# Fitting an antibody to an IrrE-like domain

The surface this antibody covers runs along a helical stretch of its target, onto a strand and across to a nearby loop, mixing charged side chains with exposed hydrophobic ones. The target is an IrrE N-terminal-like domain-containing protein from Peptococcus, possibly just one domain of it.

Target sequence: MYDAAAQQAISLARKLKNKYGDAESICIAKDIHILFTALSRGVTGLHVHTHRMHTIAIQKSLDPYLTRFILGHELGHYFMDKARNKLYIDPYISKNNYIERRADIFSAALILPEKIPEGFADYTSAQLARYYGVPTWTVDLIYKSYFF

Starting heavy-chain and light-chain variable domains: VH: QVQLQQSDAELVKPGASVKISCKASGYDFTGKAMHWVKQKPEQGLEWIGYIAPRSGSTKYNEKFKGKATLTADKSSSTAYMQLNSLTSEDSAVYFCKMGLFGYWGQGTTLTVSS VL: DIVMTQSQKFMSTSLGNRVSVTCKASQNIGYDLAWFQQKPGQSPKTLIYSAGTRYSGVPDRFTGSGSGTDFTLTINNVQSEDLAEYFCQQYYSPVLTFGGGTKLEIK

Computed backbone of the complex, before any changes:
């Protein structure tokens, strides 16, 4: 069992998915601009907020599964990290591992189905993680009652 | 600088189909959904749906499912709305619109007349 | 669908006056409300989003207020160019809906 903040991230992601759909649909519903552009070396994504609109910039030419995960991660910051919903450029990973970990959990919960489909009954968490394009530890955490 | 240029007014007969275009310039066409809105005289505005040009994903107002089909061509930065099985109730001005709060096209007047 | 009601279909005022256009949602929509202005023969343009945030280029005399179910667009110091129809739009639901509009006439 993990902390209450992980469960809150999972619950919020599932509520948003049920209401709006996938990460792209959520961006459309909230008028969040998705920009694919060249970013600084080592930067895969960032969230930029002005008083008028939000933009999620994603490093161009990334693998589609990684792109989807990064989009969900930045959406996690949008919904859960109030300090990051203001005008910021985040060219590096925050020293607060808890905030970044929560955004990863949020993104994985958006991508992963709420229940493991019957056709994946024999899959390990590592196989599911590869298929969905999320980190293995997020699969272990989100489906803890199934695997453990 | 942002501009949405819609195709010219159409006069068509009942039962026909029409395809209205919306050519975008001055912004990242694939970064925002293109919305479509119907305006009838004295009846206000109705949201038809959107298309996300990057993925081709669409969402429709239930009232317009089967009536409207939304497509986009990324290479020409042009969104399209096809309206099928036209009746006099489809006579309206149709707008494309960049995102929820962005620029609107100039409108395309559709007249369905026998 | 969320029904957006603008109970005043027509309003009349004089130059320099203050006028308030109201909009009521059939359920709580938080702050997910926008206001549009449509001048005769023109496309709509955005005035306000997030219930109270002015869109770029909108004069300070336009202000938005409210949350939940009751929203107001206030036009201070009404100018002749404010002759228009005003619509609210909710975007709380993935299915967008508009108010019926309020036509502002200037004597």
């Amino acid at each position: 069992m993990y902390d209450a903040a992980a469960q809150q991230a999972i619950s919020l992601a599932r509520k948003l998915k049920n209401k709006y759909g996938d990460a792209e649909s959520i961006c459309i519903a909230k008028d969040i601009h998705i920009l694919f552009t060249a970013l600084s070396r080592g930067v895969t994504g960032l969230h930029v907020h002005t008083h008028r609109m939000h933009t999620i910039a994603i490093q161009k030419s990334l693998d589609p599964y990684l792109t989807r995960f990064i989009l969900g991660h930045e959406l996690g910051h949008y919904f859960m990290d109030k300090a990051r919903n203001k005008l910021y450029i985040d060219p590096y990973i925050s020293k607060n591992n808890y905030i970044e970990r929560r955004a990863d959990i949020f993104s994985a919960a958006l991508i992963l189905p709420e229940k493991i489909p019957e056709g994946f009954a024999d899959y390990t968490s590592a196989q599911l993680a590869r298929y969905y394009g999320v980190p293995t530890w997020t699969v272990d955490l989100i489906y803890k009652s199934y695997f453990f | 600088q942002v501009q949405l240029q819609q195709s010219d007014a159409e006069l068509v007969k009942p039962g026909a189909s029409v395809k209205i275009s919306c050519k975008a310039s001055g912004y990242d066409f694939t970064g925002k959904a293109m919305h479509w809105v119907k305006q009838k005289p004295e009846q206000g505005l109705e949201w038809i749906g959107y298309i996300a040009p990057r993925s081709g994903s669409t969402k429709y107002n239930e009232k317009f499912k089967g009536k409207a089909t939304l497509t986009a061509d990324k290479s020409s930065s042009t969104a399209y709305m096809q309206l099928n099985s036209l009746t006099s109730e489809d006579s309206a001005v149709y707008f494309c619109k960049m995102g929820l709060f962005g620029y609107w096209g100039q409108g395309t007047t559709l007249t369905v007349s026998s | 669908d969320i029904v957006m009601t603008q109970s005043q279909k027509f309003m009349s005022t004089s130059l320099g006056n203050r006028v308030s256009v109201t909009c009521k949602a059939s359920q709580n929509i938080g702050y997910d409300l926008a206001w549009f202005q449509q001048k005769p023969g023109q496309s709509p343009k955005t005035l306000i989003y997030s219930a109270g945030t002015r869109y770029s280029g909108v004069p300070d005399r336009f202000t938005g207020s409210g949350s939940g179910t009751d929203f107001t667009l206030t036009i201070n110091n009404v100018q002749s160019e404010d002759l228009a129809e005003y619509f609210c739009q909710q975007y709380y639901s993935p299915v967008l809906t508009f108010g019926g509009g309020t036509k502002l006439e200037i004597k």

Numbering runs sequentially along each chain, without an antibody numbering scheme. All structures here are computer models, and every effect on binding is predicted from them rather than measured. Each round alters the template, meaning the best design so far.

## Round 1

What happens with tyrosine in place of heavy-chain Arg54, in CDR-H2?

Result: The variant scores below the template. Arginine lies against the target's Phe36, and an aromatic ring might seem a natural partner there, yet the tyrosine variant cannot be placed on the target with confidence. Arginine's flexibility or charge may matter, and it stays.

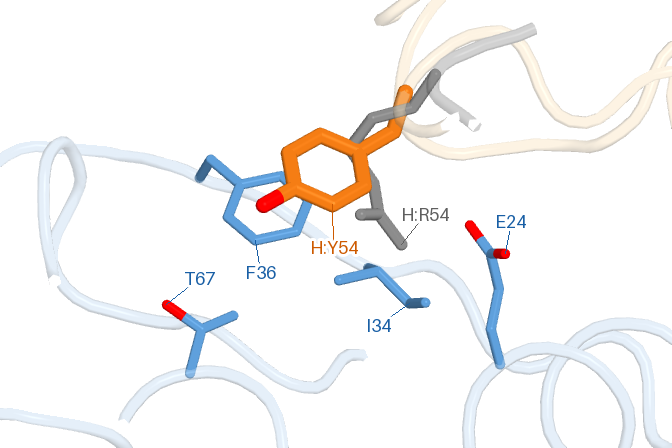
Tyrosine in place of heavy-chain Arg54, with the old side chain gray, the new one orange, and target Glu24, Ile34, Phe36 and Thr67 blue. Each close-up shows one of several predicted models, with close polar atoms joined by dashes; a bond that most other predictions lack is treated as absent in the text.

## Round 2

How does the antibody fare with asparagine in place of light-chain Pro94, in CDR-L3?

Result: This is a predicted loss. Proline rests against the target's Lys19 and Tyr20, while the asparagine variant has no dependable binding arrangement. A flexible, polar residue probably gives up both the ring's nonpolar surface and its restraint on the loop.

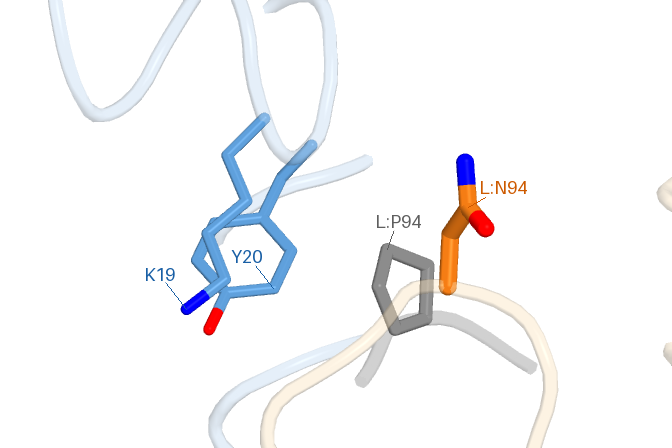
Asparagine in place of light-chain Pro94, near target Lys19 and Tyr20.

## Round 3

Heavy-chain Phe101, in CDR-H3, sits against the target's Asp31. What would arginine in its place do?

Result: The antibody is predicted to bind more weakly. Opposite charges suggest a salt bridge, but no convincing complex emerges to show one. Phenylalanine may supply a shape that arginine cannot, and the template keeps it.

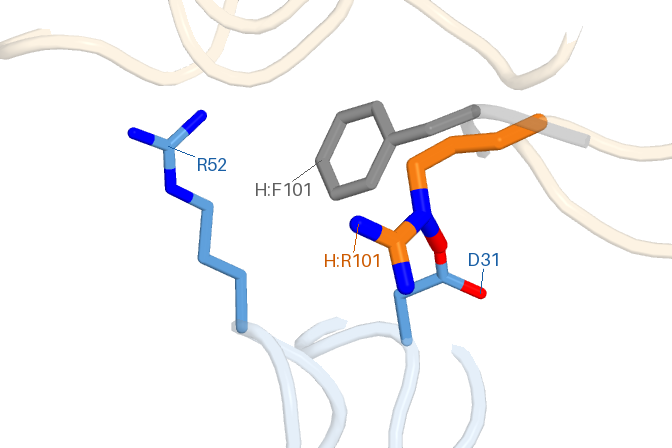
Arginine in place of heavy-chain Phe101, with target Asp31 and Arg52.

## Round 4

What follows from asparagine in place of heavy-chain Lys32, in CDR-H1?

Result: A predicted gain makes this the new template. Lysine forms a salt bridge with the target's Asp31 and leans on its His33; asparagine keeps only the histidine contact. The contacts alone do not explain the improvement. Perhaps confining lysine and stripping away its water costs more than the bridge repays.

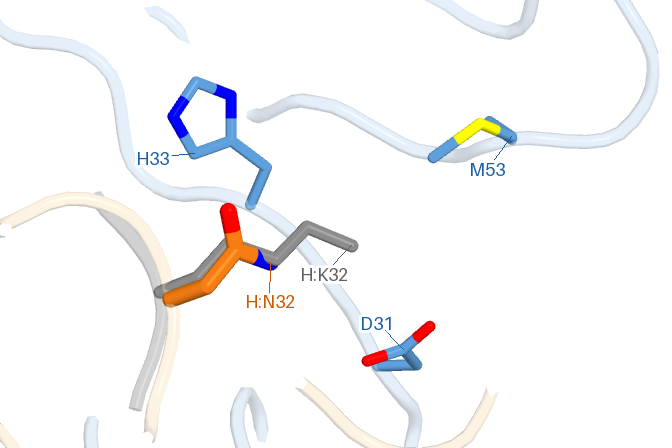
Asparagine in place of heavy-chain Lys32, beside target Asp31, His33 and Met53.

## Round 5

What should we expect from threonine in place of heavy-chain Ser55, in CDR-H2?

Result: The predicted loss is large. Serine hydrogen-bonds to the target's Glu24. Threonine also has a hydroxyl, but the variant finds no reliable position on the target. Its extra methyl group may crowd the site or disfavor the loop's shape, so even a conservative substitution can be costly.

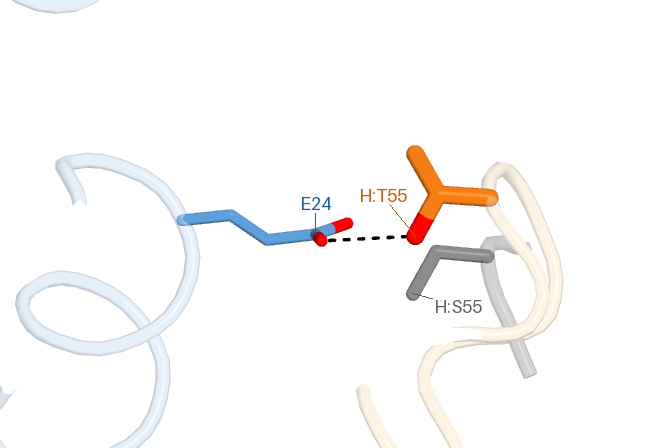
Threonine in place of heavy-chain Ser55, next to target Glu24.

## Round 6

How do two CDR-H2 substitutions act together, tryptophan in place of heavy-chain Tyr50 and lysine in place of heavy-chain Ser57?

Result: The pair scores above the template, and both are carried forward. Tyrosine contacts the target's Ile28, while the broader tryptophan covers Ser25 as well. Serine only grazes the target's Glu24, whereas lysine lies along it and forms salt bridges with both Glu24 and Asp22. Wider packing and charge pairing could each help, but their contributions cannot be separated here.

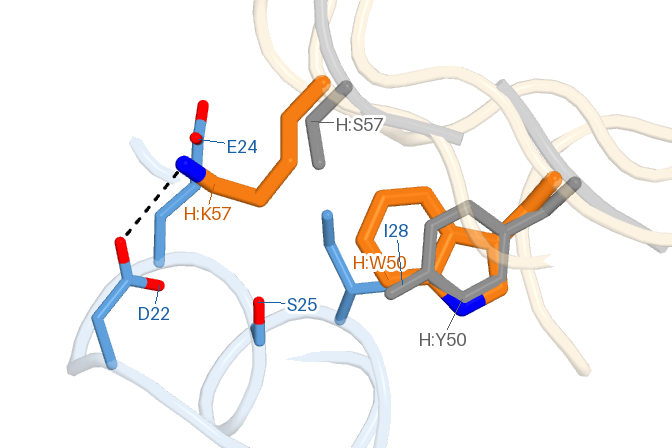
Tryptophan and lysine in place of heavy-chain Tyr50 and Ser57, with target Asp22, Glu24, Ser25 and Ile28.

## Round 7

What does lysine do in place of heavy-chain Leu100, in CDR-H3?

Result: The variant is predicted to bind far more weakly. Leucine presses against the target's Asp31 and hydrogen-bonds to it through its own backbone. With lysine, the modelled complex becomes uncertain. A positive charge may be hard to accommodate here, particularly with the target's Lys30 close by.

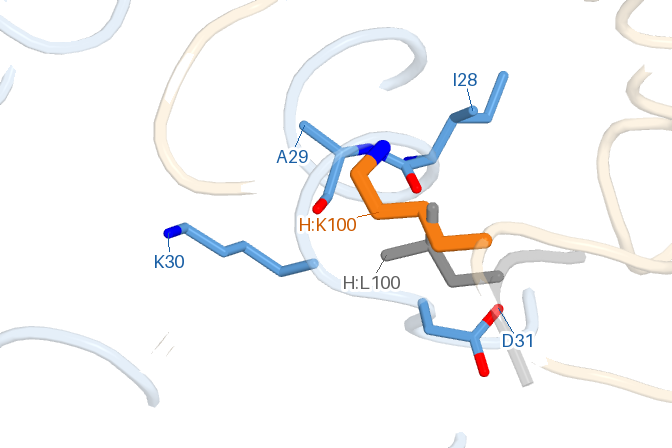
Lysine in place of heavy-chain Leu100, overlaid on the earlier design's pose, with target Ile28, Ala29, Lys30 and Asp31.

## Round 8

How does a hydrophobic residue, isoleucine, fare in place of light-chain Pro94?

Result: It scores far below the template. Isoleucine retains contact with the target's Tyr20 but loses Lys19. Light-chain Tyr92 also loses its backbone hydrogen bond to that lysine, and heavy-chain Lys57 no longer lies along the target's Glu24. Since polar and nonpolar replacements both fall short, proline's hold on the loop's shape is probably what matters.

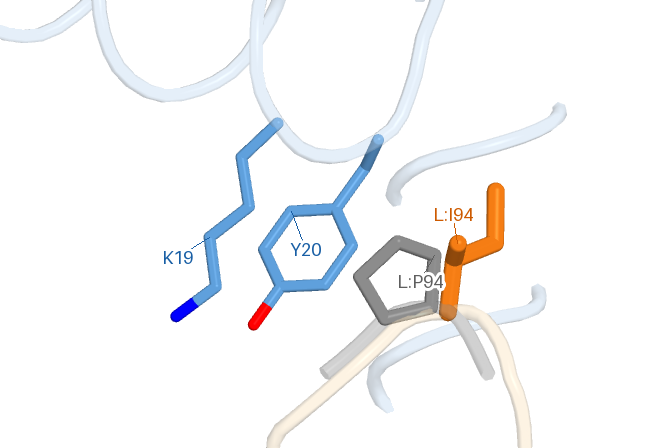
Isoleucine in place of light-chain Pro94, beside target Lys19 and Tyr20.

## Round 9

What comes of serine in place of heavy-chain Lys57, together with aspartate in place of light-chain Gly30, in CDR-L1?

Result: The combination brings a predicted loss. The salt bridges to the target's Asp22 and Glu24 disappear, leaving serine just brushing Glu24. Light-chain position 30 makes no lasting target contact with either residue. The missing bridges are the likelier cause, although aspartate could affect its own loop.

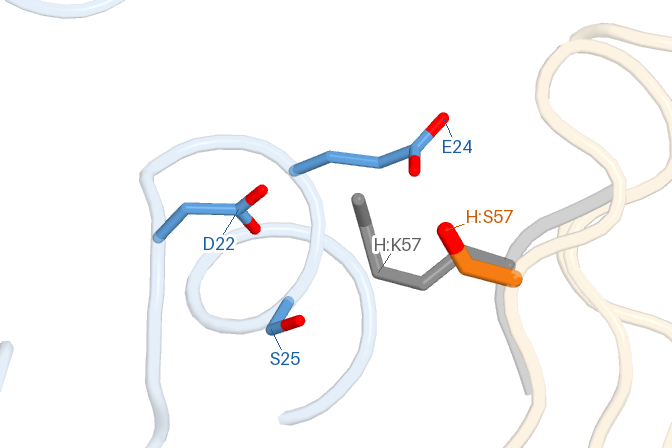
Serine in place of heavy-chain Lys57, with target Asp22, Glu24 and Ser25.

## Round 10

What is the effect of valine in place of heavy-chain Gly31, in CDR-H1?

Result: Binding is predicted to be weaker. The backbone-to-backbone hydrogen bond with the target's Ile34 survives, and valine adds contact with its His33. Heavy-chain Asn32 even gains hydrogen bonds to the target's Asp31 and His33 and settles against the histidine. These contacts do not account for the loss; possibly the loop needs a backbone shape that glycine adopts more easily.

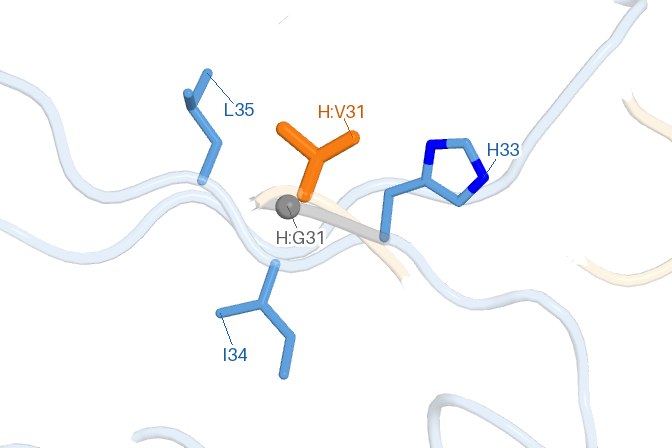
Valine in place of heavy-chain Gly31, along target His33, Ile34 and Leu35.

## Round 11

What happens with leucine in place of heavy-chain Asn32 and methionine in place of heavy-chain Trp50?

Result: Together they give a large predicted loss. In the template, asparagine only skims the target's His33, while tryptophan covers its Ser25 and Ile28. The variant yields no trustworthy arrangement to compare. Losing the broad ring is a plausible cause, but either substitution could be responsible.

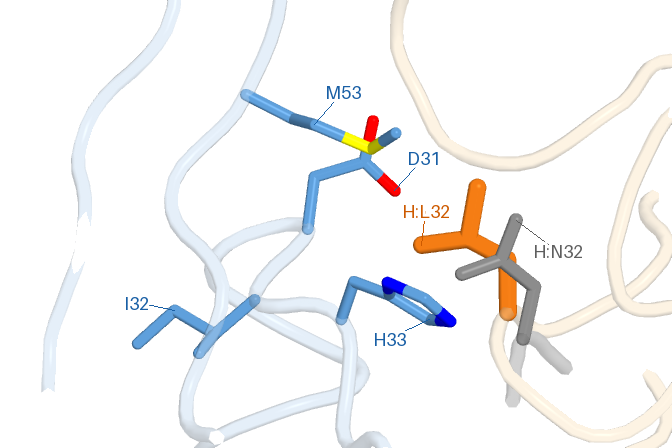
Leucine in place of heavy-chain Asn32, near target Asp31, Ile32, His33 and Met53.

## Round 12

How does the design respond to aspartate in place of light-chain Tyr92, in CDR-L3?

Result: It is predicted to bind more tightly and becomes the template. Tyrosine lies against the target's Lys19 and hydrogen-bonds to it. Aspartate exchanges those contacts for a salt bridge, while its backbone keeps the hydrogen bonds to the target's Lys19 and Tyr20. A complementary charge appears to suit this lysine better than a ring does.

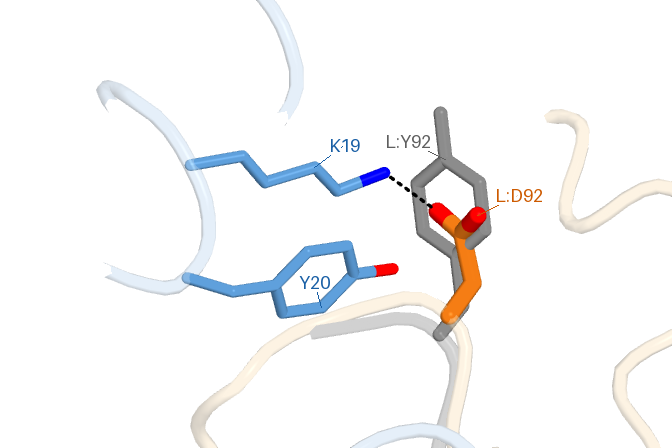
Aspartate in place of light-chain Tyr92, with target Lys19 and Tyr20.

## Round 13

What about glutamate in place of heavy-chain Gly31, along with asparagine in place of heavy-chain Leu100?

Result: This pair scores below the template. Glutamate touches the target's Leu35, but the backbone bond to Ile34 is gone. Asparagine keeps leucine's contacts with the target's Asp31 and adds hydrogen bonds to that residue and the Ala29 backbone, yet gives up leucine's packing against Lys30. Heavy-chain Lys57 also loses its bridge to the target's Glu24. Neither substitution can be blamed alone.

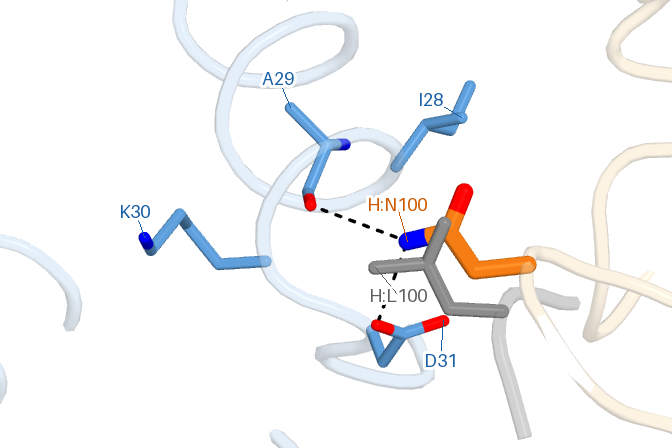
Asparagine in place of heavy-chain Leu100, among target Ile28, Ala29, Lys30 and Asp31.

## Round 14

What changes with glycine in place of heavy-chain Ser55?

Result: There is a predicted loss. Serine's hydrogen bond to the target's Glu24 vanishes, and glycine makes no consistent contact. Taken with threonine, this suggests that the position favors a hydroxyl on a small, unbranched side chain.

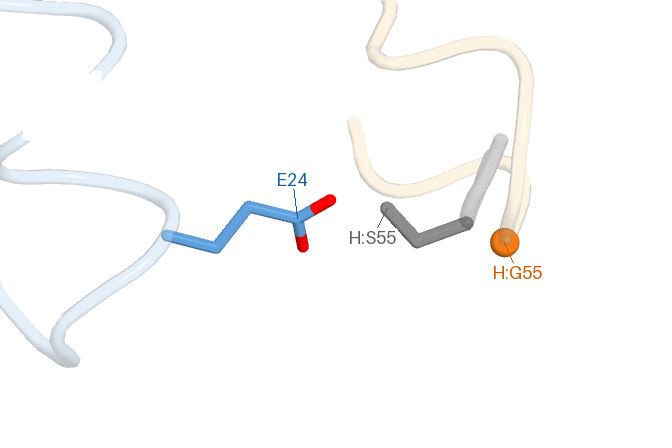
Glycine in place of heavy-chain Ser55, near target Glu24.

## Round 15

Where does threonine in place of heavy-chain Leu100 leave the design?

Result: It is predicted to bind more weakly. Threonine preserves the contacts with the target's Asp31 and adds a hydrogen bond to the Ile28 backbone. However, it no longer reaches Lys30, and heavy-chain Trp50 loses touch with the target's Ser25. Leucine's nonpolar bulk seems worth more than extra polar bonds, consistent with the lysine and asparagine variants.

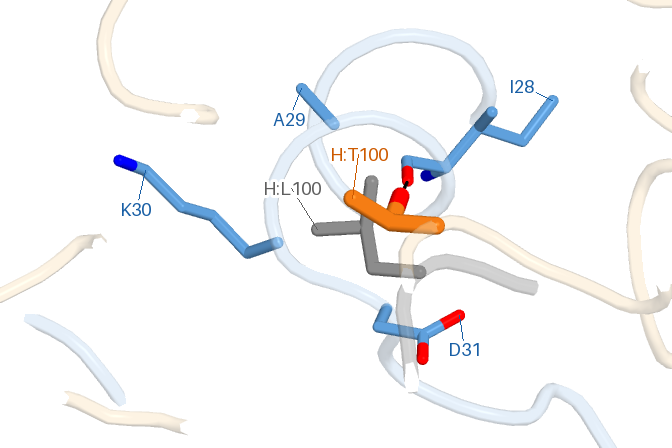
Threonine in place of heavy-chain Leu100, with target Ile28, Ala29, Lys30 and Asp31.

## Round 16

What does tyrosine bring in place of heavy-chain Ala33, in CDR-H1?

Result: The variant scores below the template. Alanine touches the target's Ile28; tyrosine also reaches Cys27 and Ile32 and hydrogen-bonds to the Ile32 backbone. Meanwhile, heavy-chain Trp50 loses contact with the target's Ser25. The larger ring may make its new contacts at the expense of the surrounding fit, and alanine stays.

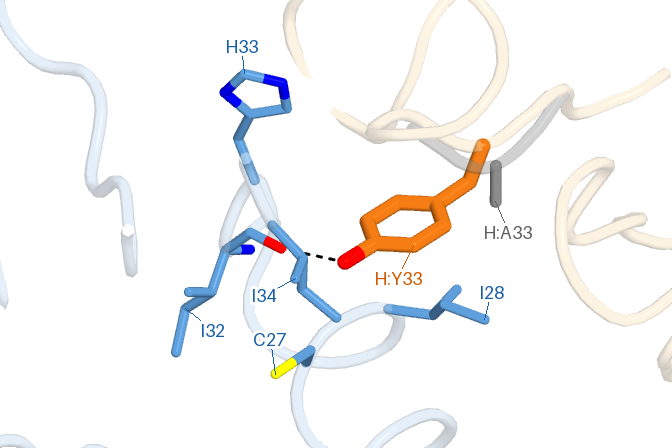
Tyrosine in place of heavy-chain Ala33, with target Cys27, Ile28, Ile32, His33 and Ile34.

## What does this target want from a binder?

The best design is the template from round 12, which scores far above the starting antibody. It carries heavy-chain Asn32, Trp50 and Lys57 with light-chain Asp92, and its interface is modelled with confidence.

Final sequence: VH: QVQLQQSDAELVKPGASVKISCKASGYDFTGNAMHWVKQKPEQGLEWIGWIAPRSGKTKYNEKFKGKATLTADKSSSTAYMQLNSLTSEDSAVYFCKMGLFGYWGQGTTLTVSS VL: DIVMTQSQKFMSTSLGNRVSVTCKASQNIGYDLAWFQQKPGQSPKTLIYSAGTRYSGVPDRFTGSGSGTDFTLTINNVQSEDLAEYFCQQYDSPVLTFGGGTKLEIK

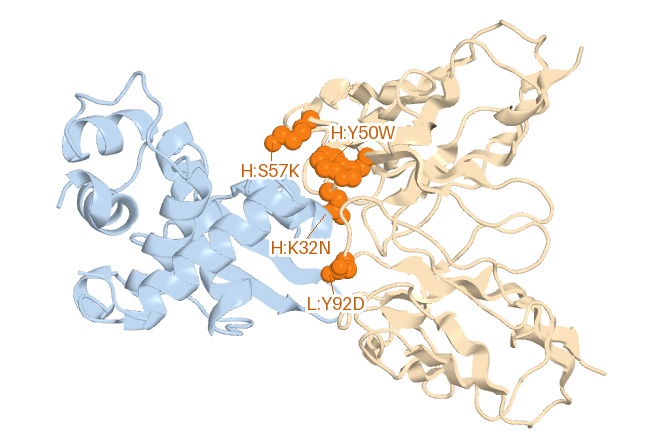
The final complex, with the target pale blue, the antibody pale orange and the side chains that differ from the start as orange spheres.

The predictions favor complementary charges at particular sites: heavy-chain Lys57 for the target's Asp22 and Glu24, light-chain Asp92 for its Lys19, and the untested light-chain Asp32 for its Lys30. Around the target's Ile28, they favor a small heavy-chain Ala33 and a broad ring at heavy-chain position 50, though tryptophan is never tested alone. Against the target's Asp31, they prefer nonpolar heavy-chain Leu100 and Phe101, with neutral Asn32 nearby.

They also favor keeping heavy-chain Gly31 for backbone pairing with the target's Ile34, heavy-chain Arg54 against its Phe36, heavy-chain Ser55 bonded to its Glu24, and light-chain Pro94 against its Lys19 and Tyr20. Light-chain Tyr49, never varied, meets the target's His51 and Arg52.

What the predictions discourage is positive charge around the target's Asp31, polar replacements for heavy-chain Leu100, and extra bulk at heavy-chain positions 31, 33 and 55, even when the substitution adds contacts.